# Antibody Fv variants against Ribonuclease VapC

Ribonuclease VapC is the toxin half of a bacterial toxin–antitoxin pair, an enzyme that cuts RNA. The binder is an antibody Fv, a paired VH and VL. Nothing described here was made or tested in a laboratory: every structure was modelled and every binding effect is a prediction.

Target: MIFDTSFVIDVMAGETKAVEKLKEVIKNGEPEIVTAPTIFELFSGLAQSSKPELERKKILSALSRMTVWHLEAEAAERGGEVDGLLIKSGNQIDPIDSMIAGIAFSKGEKILTRDKHFSKVAGLKTESW

Starting design: VH: EVQLLESGGGLVQPGGSLRLSCAASGFLFYFYAMSWVRQAPGKGLEWVSAIKGPSGSAYYADSVKGRFTISRDNSKNTLYLQMNSLRDEDTAVYYCAKGVSATSSHSLGDWGQGTLVTVSS VL: DIQMTQSPSSLSASVGDRVTITCQASQDDGDDVNWYQQRPGKAPKLLIFETDNLQTGVPSRFSGSGSGTDFTFTISSLQPEDIATYYCQQDSAKTSTFGQGTKLEIK

Here is the predicted structure of the unmutated complex.
């Protein structure tokens, strides 16, 4: 299960439904996966925050249990194709989301997300919490 | 505890401008989508605008598009609504609201008390 | 923007009654619907999100269901404190629309 950025943020905030979903993922023995593009997005937000040192500790604690998947060449190729086709069709999404989709396709893994923009990516498996 | 405090409402003439502010605390403001919702006196709720957290993407109701601009200052935990070319029909209480999740612009779990904008000659 | 049509516009019921409010979207975009309660002089309160998810701290007598263009909000056993106006809201990726509201009164 690839955790998108919004899920990680909601878990860090202690949101009841996100915490319950995380417990379910753990109970089911599913891998807790975060992607390098999500880590990039978290630290970009951190740099903008009013209390960056406090927020850094929270982010690092939340990530400490997760397996990091990278944007390798195959995932980057797939993500770039997703991004380009969506632009061509007038359905552009955030490039970070296209990269996460590329990683998901290259690994055959689903994305845990509430971001409805992922519904524009044909053939992508998603789950909500 | 999430807190949202709107300010900047008041009396303005048609064609005038106002800037609303919403001071936020108790959550990771920079990650959350934020929204403005208005309610004319004795009327129902009308969604006005939303802004996504990290991307800063902004969306508007057709009734305000081109006249209103939503923005945020993440270093000050403050949401703004710049309202230009105001009309009588823009008279309402304006609420600031926070989504239940970081990407949810429209599932509005926390609300401010509202600030009154009156557009009148 | 799509339109959200609530029915009824007003409703009077007795304590303990089952109350049903419906909301119809002008088109099916695959979107969910949220439900809000607004007491007189207060800010709205989220009750149900993503069609059937109960918000934390909301009593279990409130529920939501539906799909496509047709959505339903139910109070299983009406309580005196449930006097309010109720709104549905379309939950989409970009924009949103509220229904016109349903004013609920106790007989």
């Amino acid at each position: 299960m690839i955790f998108d950025t919004s899920f990680v943020i909601d878990v860090m905030a202690g949101e009841t439904k996100a915490v319950e979903k995380l417990k379910e993922v753990i109970k089911n023995g599913e891998p807790e996966i975060v992607t390098a593009p999500t880590i990039f997005e978290l630290f970009s937000g951190l740099a903008q925050s009013s209390k960056p040192e406090l927020e850094r500790k929270k982010i690092l604690s939340a990530l400490s249990r997760m397996t990091v998947w990278h944007l390798e060449a195959e995932a980057a190729e797939r993500g770039g194709e997703v991004d380009g086709l969506l632009i061509k069709s007038g359905n552009q999404i955030d490039p970070i989301d296209s990269m996460i989709a590329g990683i998901a396709f290259s690994k055959g893994e689903k994305i845990l997300t509430r971001d409805k923009h992922f519904s524009k990516v044909a053939g992508l498996k998603t789950e909500s919490w | 505890e999430v807190q949202l405090l709107e300010s900047g409402g008041g009396l303005v003439q048609p064609g005038g401008s106002l800037r609303l502010s919403c001071a936020a605390s108790g959550f990771l403001f920079y990650f959350y989508a934020m929204s403005w919702v208005r309610q004319a006196p004795g009327k129902g709720l009308e969604w006005v605008s939303a802004i996504k957290g990290p991307s800063g993407s902004a969306y508007y109701a057709d009734s305000v598009k081109g006249r209103f601009t939503i923005s945020r200052d993440n270093s000050k935990n403050t949401l703004y609504l710049q309202m230009n070319s105001l009309r009588d029909e823009d008279t309402a209480v304006y609420y600031c609201a926070k989504g239940v999740s970081a990407t949810s612009s429209h599932s509005l779990g926390d609300w401010g008390q509202g600030t009154l904008v009156t557009v009148s000659s | 923007d799509i339109q959200m049509t609530q029915s009824p516009s007003s409703l009077s019921a007795s304590v303990g009654d089952r109350v049903t409010i419906t909301c119809q979207a002008s088109q099916d975009d695959g979107d969910d619907v949220n439900w809000y309660q607004q007491r007189p002089g207060k800010a709205p309160k989220l009750l149900i999100f993503e069609t059937d998810n109960l918000q934390t701290g909301v009593p279990s007598r409130f529920s939501g269901s539906g799909s496509g263009t047709d959505f339903t909000f139910t109070i299983s056993s009406l309580q005196p404190e449930d006097i309010a106006t109720y709104y549905c809201q379309q939950d989409s990726a970009k924009t949103s629309t509220f229904g016109q509201g349903t004013k609920l009164e106790i007989k």

Residues are numbered sequentially along each chain. Binder residues carry the prefix H: or L:, and target residues carry none.

The site lies mostly on helices. Ile9, Met12, Leu42, Gly45, Leu46 and Ile59 offer a largely nonpolar surface, edged by the acidic Asp10, Glu41 and Glu55. Basic residues, among them Lys17, Arg114 and Lys116, lie elsewhere in the site. In the starting model, CDR-H1 covered the nonpolar part, CDR-H3 sat near Ser6, Ile9 and Asp115, and the light chain met the basic residues, with a salt bridge from L:Asp91 to Lys116.

Each variant was compared with the reference, meaning the best design up to that point.

## H:Tyr30→Leu + H:Ser55→Thr + L:Phe49→Leu

H:Tyr30, in CDR-H1, lay against Gly45, Leu46 and Ser49. H:Ser55, in CDR-H2, only grazed Asp94, while the framework residue L:Phe49 rested on Arg114. The triple variant was predicted to bind worse, so the starting design remained the reference. The model did not place the variant reliably, which leaves no new contacts to read and no way to tell which mutation was responsible.

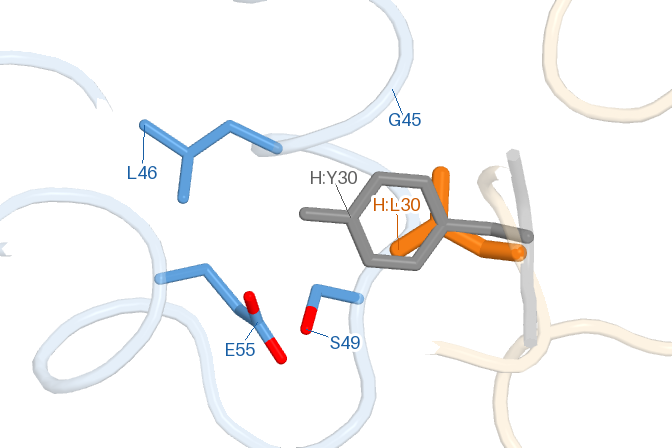
Close-up of H:Tyr30→Leu near Gly45, Leu46, Ser49 and Glu55, with the old side chain in gray, the new one in orange and target residues in blue. Dashes in these pictures mark polar contacts in a single prediction; the discussion ignores those that don't recur across predictions.

## H:Tyr30→Arg + H:Pro54→Leu

Arginine replaced the same CDR-H1 tyrosine, and leucine replaced H:Pro54, a CDR-H2 residue in contact with Glu41. This pair underperformed the reference in silico and was not kept. Again the binding pose was too uncertain to interpret. One possible reason is that a charged arginine was poorly suited to the surface around Gly45 and Leu46, though the H:Pro54 mutation may have contributed.

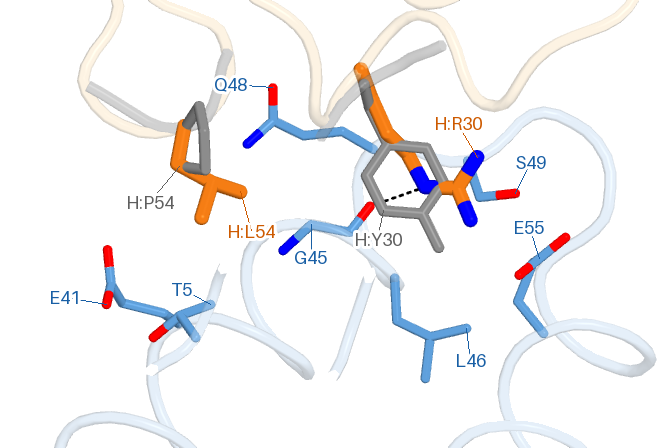
Close-up of H:Tyr30→Arg and H:Pro54→Leu, with Glu41, Gly45, Leu46 and Gln48 among the target residues drawn.

## L:Asp31→Tyr + L:Lys94→Gln

Both positions were at the light-chain edge. L:Asp31, in CDR-L1, had no lasting contact with the target, and L:Lys94, in CDR-L3, touched His117 only lightly. Predicted affinity was essentially unchanged, and the reference stayed as it was. L:Tyr31 now lay against Lys116, while L:Gln94 made no steady contact. The added tyrosine contact evidently brought no visible net gain.

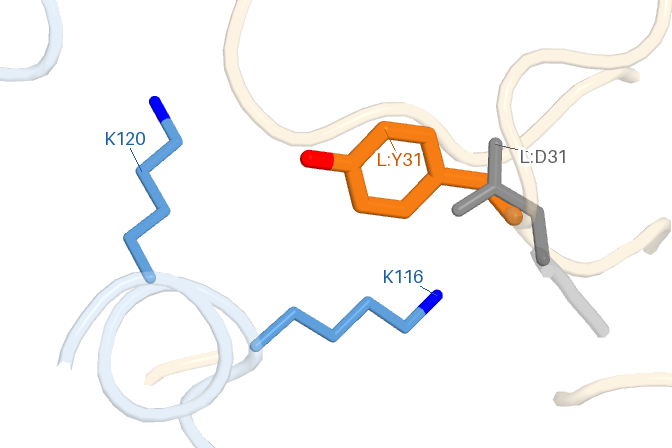
Close-up of L:Asp31→Tyr beside Lys116 and Lys120.

## H:Tyr30→Arg + L:Asn53→Lys + L:Ser92→Tyr

H:Tyr30→Arg appeared again, now with two light-chain mutations. L:Asn53 (CDR-L2) and L:Ser92 (CDR-L3) had made only marginal contact with Lys17 and Lys116, respectively. Predicted affinity fell, and the variant was dropped. No dependable pose emerged. Arginine at H:30 may again have been a poor match for the nonpolar surface, and L:Lys53 would have added positive charge near Lys17, but the three effects cannot be separated.

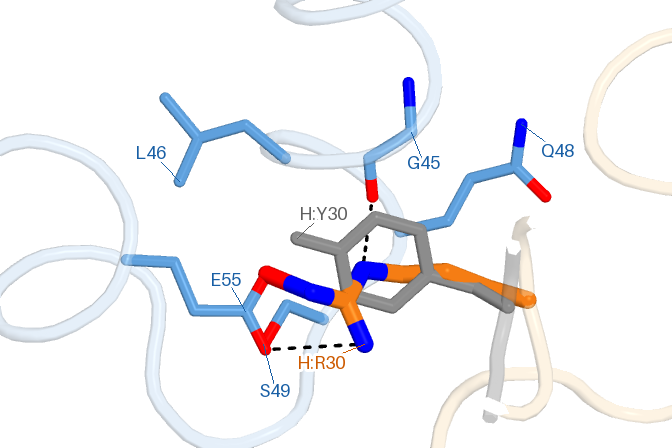
Close-up of H:Tyr30→Arg, with Gly45, Leu46, Gln48, Ser49 and Glu55 drawn from the target.

## H:Leu28→Phe + H:Val100→Phe

H:Leu28, in CDR-H1, rested on Glu55. H:Val100, in CDR-H3, was only in light contact with Asp10 and Arg114. With both changed to phenylalanine, the variant was predicted to bind better and became the new reference. H:Phe28 reached Met12 and Lys58 as well as Glu55, whereas H:Phe100 still made only slight contact, with Glu15 and Arg114. The gain came despite the loss of the H:Tyr32 hydrogen bond to Asp10 and the H:Pro54 contact with Glu41. The larger side chain at H:28 probably helped by covering more of the target.

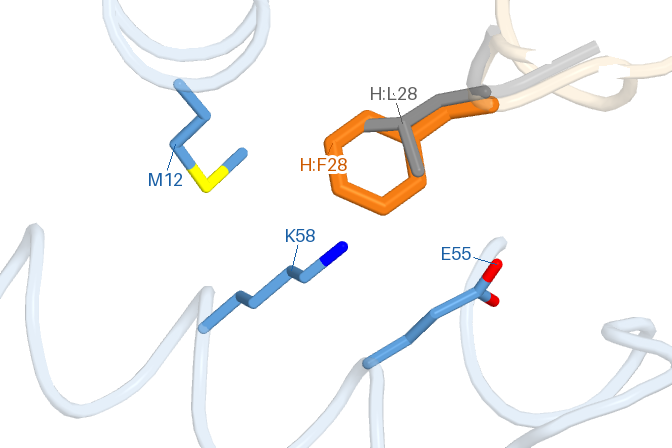
Close-up of H:Leu28→Phe, with Met12, Glu55 and Lys58 drawn from the target.

## H:Pro54→Arg + H:Ala58→Pro

In the updated reference, neither of these CDR-H2 residues held a steady target contact. The double variant outperformed the reference in silico, and both mutations were kept. H:Arg54 formed a salt bridge with Glu41 and a hydrogen bond to Ser6; H:Pro58 remained without contact. H:Phe28 gained Ile9, Gly45 and Leu46 but left Lys58, and H:Tyr30 gave up Leu46 and Ser49. The opposite charges of arginine and Glu41 offer a likely reason, although the share due to H:Pro58 is unknown.

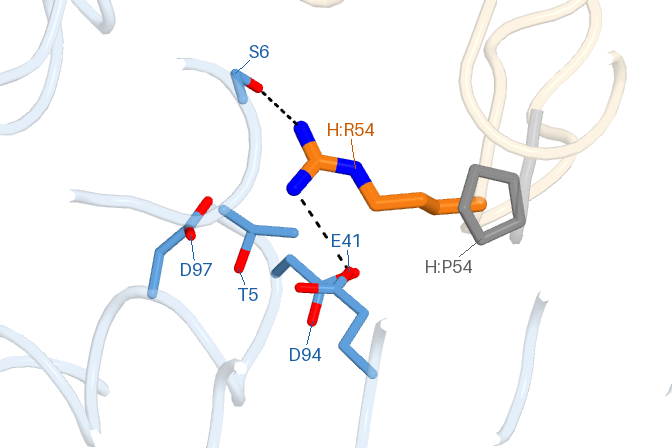
Close-up of H:Pro54→Arg near Ser6, Glu41, Asp94 and Asp97.

## H:Arg54→Pro + H:Phe100→Val + L:Ser92→Asp

Two heavy-chain positions returned to their starting residues, which removed the bond-forming H:Arg54 and the lightly touching H:Phe100. L:Ser92, without steady contact, became aspartate. This variant was predicted to bind more weakly, leaving the reference in place. H:Pro54 and H:Val100 made only slight contacts, with Glu41 and Asp10, and L:Asp92 made none that lasted. The pose also shifted, and H:Phe28 lost Ile9, Gly45 and Leu46. Loss of the charge pairing with Glu41 probably mattered, but it was not tested alone.

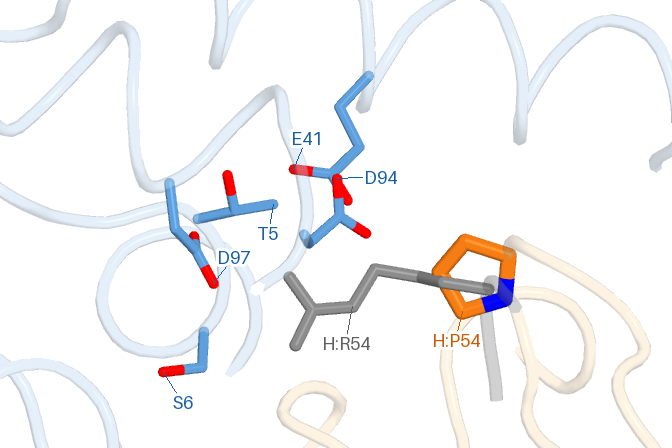
Close-up of H:Arg54→Pro, with Ser6 and Glu41 among the target residues drawn.

## H:Arg54→Ile + H:Phe100→Leu

Here the arginine that paired with Glu41 became isoleucine, and the peripheral H:Phe100 became leucine. Predicted affinity decreased, and neither mutation was adopted. H:Ile54 still touched Glu41, and its backbone hydrogen-bonded to Gln48, but an uncharged side chain could not replace the salt bridge. H:Leu100 only brushed Asp10. The pose moved once more, costing H:Phe28 its contacts with Ile9, Gly45 and Leu46, even as H:Tyr32 regained its hydrogen bond to Asp10.

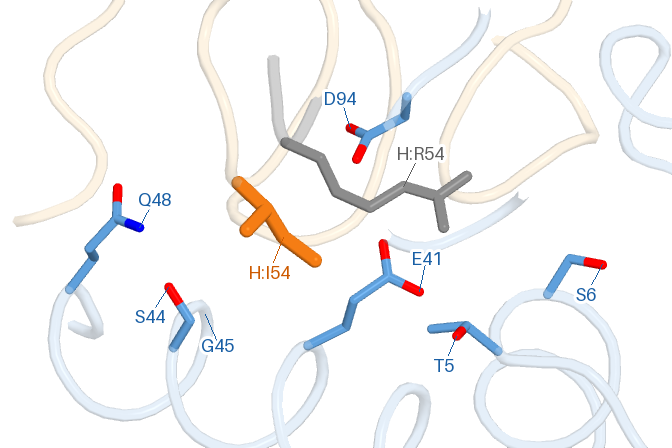
Close-up of H:Arg54→Ile, with Ser6, Glu41, Gly45 and Gln48 among the target residues drawn.

## L:Ala93→Ile + L:Thr95→Ser

Neither CDR-L3 residue had a steady contact beforehand. The variant was predicted to bind worse and was set aside. L:Ile93 now met His117, L:Ser95 met nothing lasting, and H:Arg54 gained a salt bridge with Asp97. Against that, hydrogen bonds from H:Asn77 to Ser50 and from the H:Ala102 backbone to Asp10 disappeared. These mixed changes do not clearly explain the result.

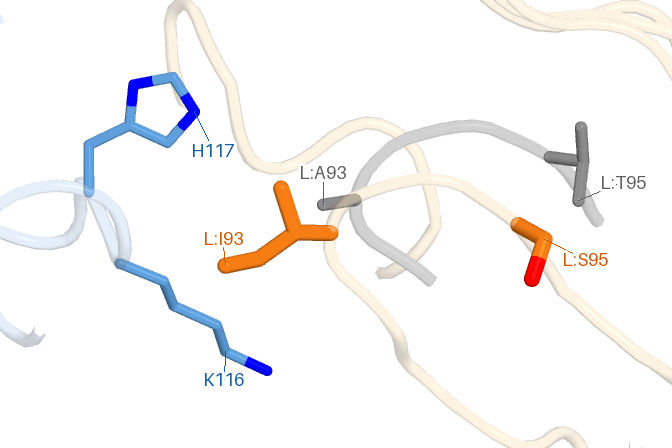
Close-up of L:Ala93→Ile and L:Thr95→Ser beside Lys116 and His117.

## H:Ser101→Gly + L:Leu54→Val

H:Ser101, in CDR-H3, had light contact with Asp10 and Arg114; L:Leu54, in CDR-L2, had a similarly slight one with Lys17. Predicted affinity fell by a large margin, and the reference was retained. H:Gly101 made no steady contact, though the L:Val54 backbone hydrogen-bonded to Lys17. Contacts from H:Ala102 to Ile9 and from H:Thr103 to Arg114 were lost, as was the hydrogen bond from H:Asn77 to Ser50. Glycine's lack of a side chain may have contributed, but the pair was not separated.

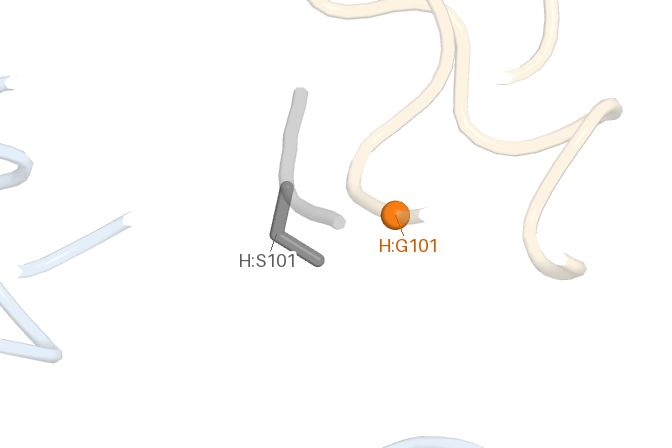
Close-up of H:Ser101→Gly with the old binder laid onto the new pose; no target residue is close enough to be drawn.

## H:Thr103→Ala

This single mutation was in CDR-H3, where H:Thr103 lay against Arg114 and Trp129. The variant was predicted to bind far better, and it became the reference. H:Ala103 kept both contacts. Nearby, H:Ser101 gained hydrogen bonds to Asp10 and Arg114, and the H:Ala102 backbone gained one to Ser6. The smaller alanine may have allowed its neighbors to settle closer to the target.

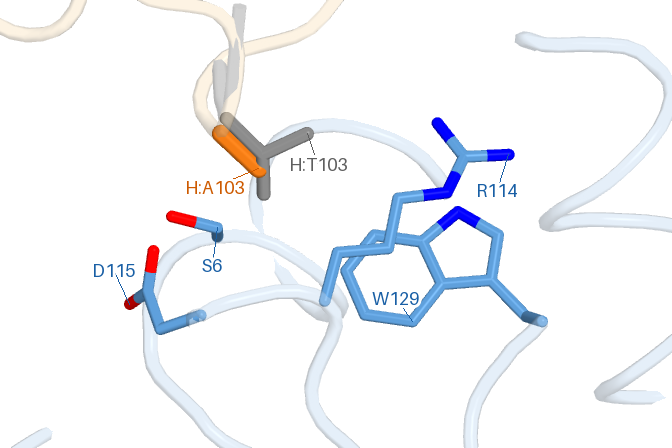
Close-up of H:Thr103→Ala, with Ser6, Arg114, Asp115 and Trp129 drawn from the target.

## H:Tyr30→Thr + H:Phe31→Thr + H:Tyr32→His

Three neighboring CDR-H1 aromatics changed together. H:Tyr30 lay against Gly45 and Gln48, H:Phe31 covered Ile9, Glu41, Leu42 and Gly45, and H:Tyr32 touched Ile9. The triple variant was predicted to bind much more weakly and was rejected. H:Thr30 kept its contacts and added a hydrogen bond to the Gly45 backbone, but H:Thr31 retained only Ile9, which H:His32 hardly reached. The lost nonpolar coverage at H:31 is a plausible cause, though not an isolated one.

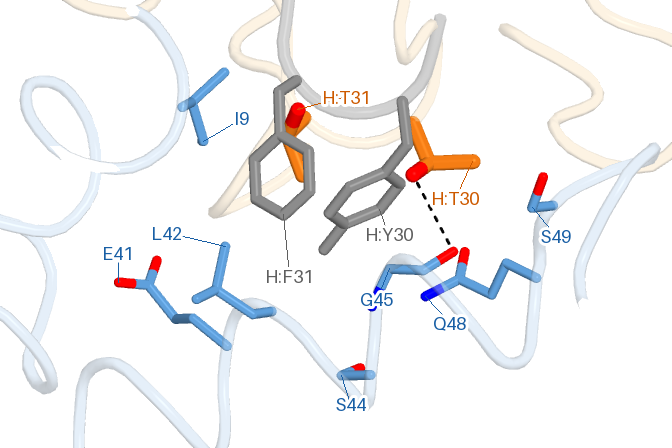
Close-up of H:Tyr30→Thr and H:Phe31→Thr, with Ile9, Leu42, Gly45 and Gln48 among the target residues drawn.

## H:Phe28→Lys

H:Phe28 was in contact with Ile9, Met12, Glu55 and Ile59 when lysine took its place, with no other mutation. Predicted affinity dropped sharply, and phenylalanine was kept. The variant had no trustworthy pose. Despite the nearby Glu55, a charged lysine was probably a poor substitute for an aromatic ring among these nonpolar side chains.

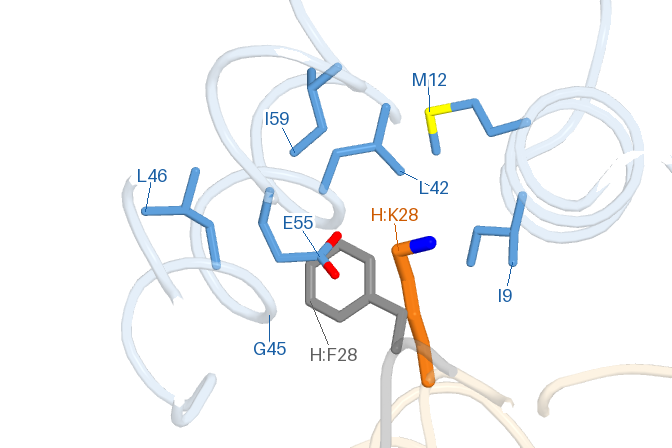
Close-up of H:Phe28→Lys, with Ile9, Met12, Glu55 and Ile59 among the target residues drawn.

## H:Tyr30→Val + H:Phe31→Tyr + L:Glu50→Val

H:Tyr30 touched Gly45 and Gln48, H:Phe31 spanned Ile9, Glu41, Leu42 and Gly45, and L:Glu50, in CDR-L2, was in slight contact with Arg114. Together the mutations were predicted to improve binding, and all three entered the reference. H:Val30 preserved both contacts. H:Tyr31 kept Ile9, Leu42 and Gly45 and gained side-chain hydrogen bonds to the backbones of Leu42 and Leu46; L:Val50 had no steady contact. Tyrosine's combination of an aromatic ring and a polar hydroxyl probably suited H:31, but the individual contributions remain unknown.

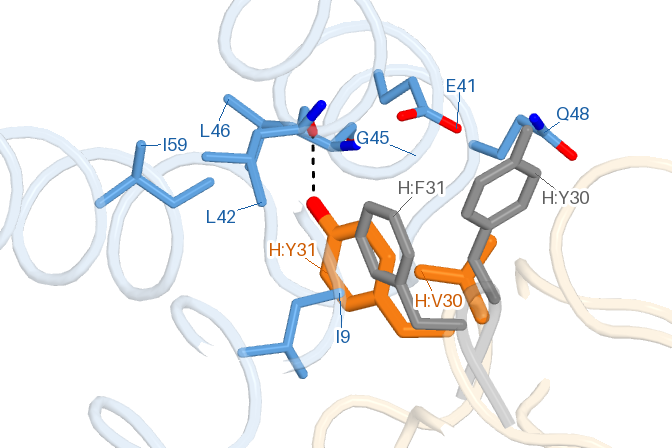
Close-up of H:Tyr30→Val and H:Phe31→Tyr, with Ile9, Leu42, Gly45, Leu46 and Gln48 among the target residues drawn.

## The final design

That last variant was the best overall, and was predicted to bind far better than the starting design. It combined H:Leu28→Phe, H:Tyr30→Val, H:Phe31→Tyr, H:Pro54→Arg, H:Ala58→Pro, H:Val100→Phe, H:Thr103→Ala and L:Glu50→Val.

Final design: VH: EVQLLESGGGLVQPGGSLRLSCAASGFFFVYYAMSWVRQAPGKGLEWVSAIKGRSGSPYYADSVKGRFTISRDNSKNTLYLQMNSLRDEDTAVYYCAKGFSAASSHSLGDWGQGTLVTVSS VL: DIQMTQSPSSLSASVGDRVTITCQASQDDGDDVNWYQQRPGKAPKLLIFVTDNLQTGVPSRFSGSGSGTDFTFTISSLQPEDIATYYCQQDSAKTSTFGQGTKLEIK

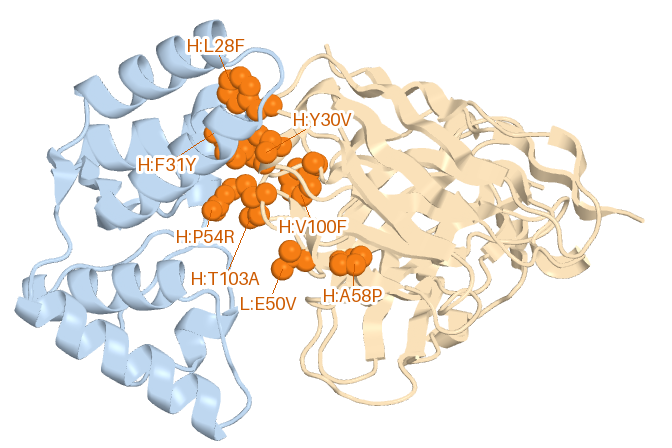
The whole final complex, with the target in pale blue, the binder in pale orange and side chains that differ from the start as orange spheres.

## What this target wants from a binder

The predictions favored a heavy chain that covers the nonpolar helix surface and also answers its polar edge. At H:28, a large aromatic side chain was preferred: phenylalanine arrived in an improved pair, and replacing it with lysine alone was strongly unfavorable. H:31 also appeared to need an aromatic, with tyrosine favored over phenylalanine and threonine disfavored, although always alongside other mutations. H:30 was less clear. Valine appeared in an improved variant, while leucine, arginine and threonine appeared only in weaker ones.

At H:54, a positive charge facing Glu41 was the best-supported choice. Proline, leucine and isoleucine all featured in weaker variants, but never as the only change. In CDR-H3, alanine at H:103 had the clearest support because it was tested alone. Serine at H:101 seemed worth keeping, since it hydrogen-bonded to Asp10 and Arg114 in the final model, yet its loss was tested only together with L:Leu54→Val.

The light chain offered fewer lessons. Its contacts with Lys17 and Lys116, including a salt bridge from L:Asp32 to Lys116 in the final model, suggest keeping acidic residues where they meet lysine. Added bulk in CDR-L1 or CDR-L3 brought no demonstrated benefit. Overall, the predictions advise against placing a charge in the nonpolar patch, stripping aromatics from CDR-H1, or judging a mutation by its new contacts alone.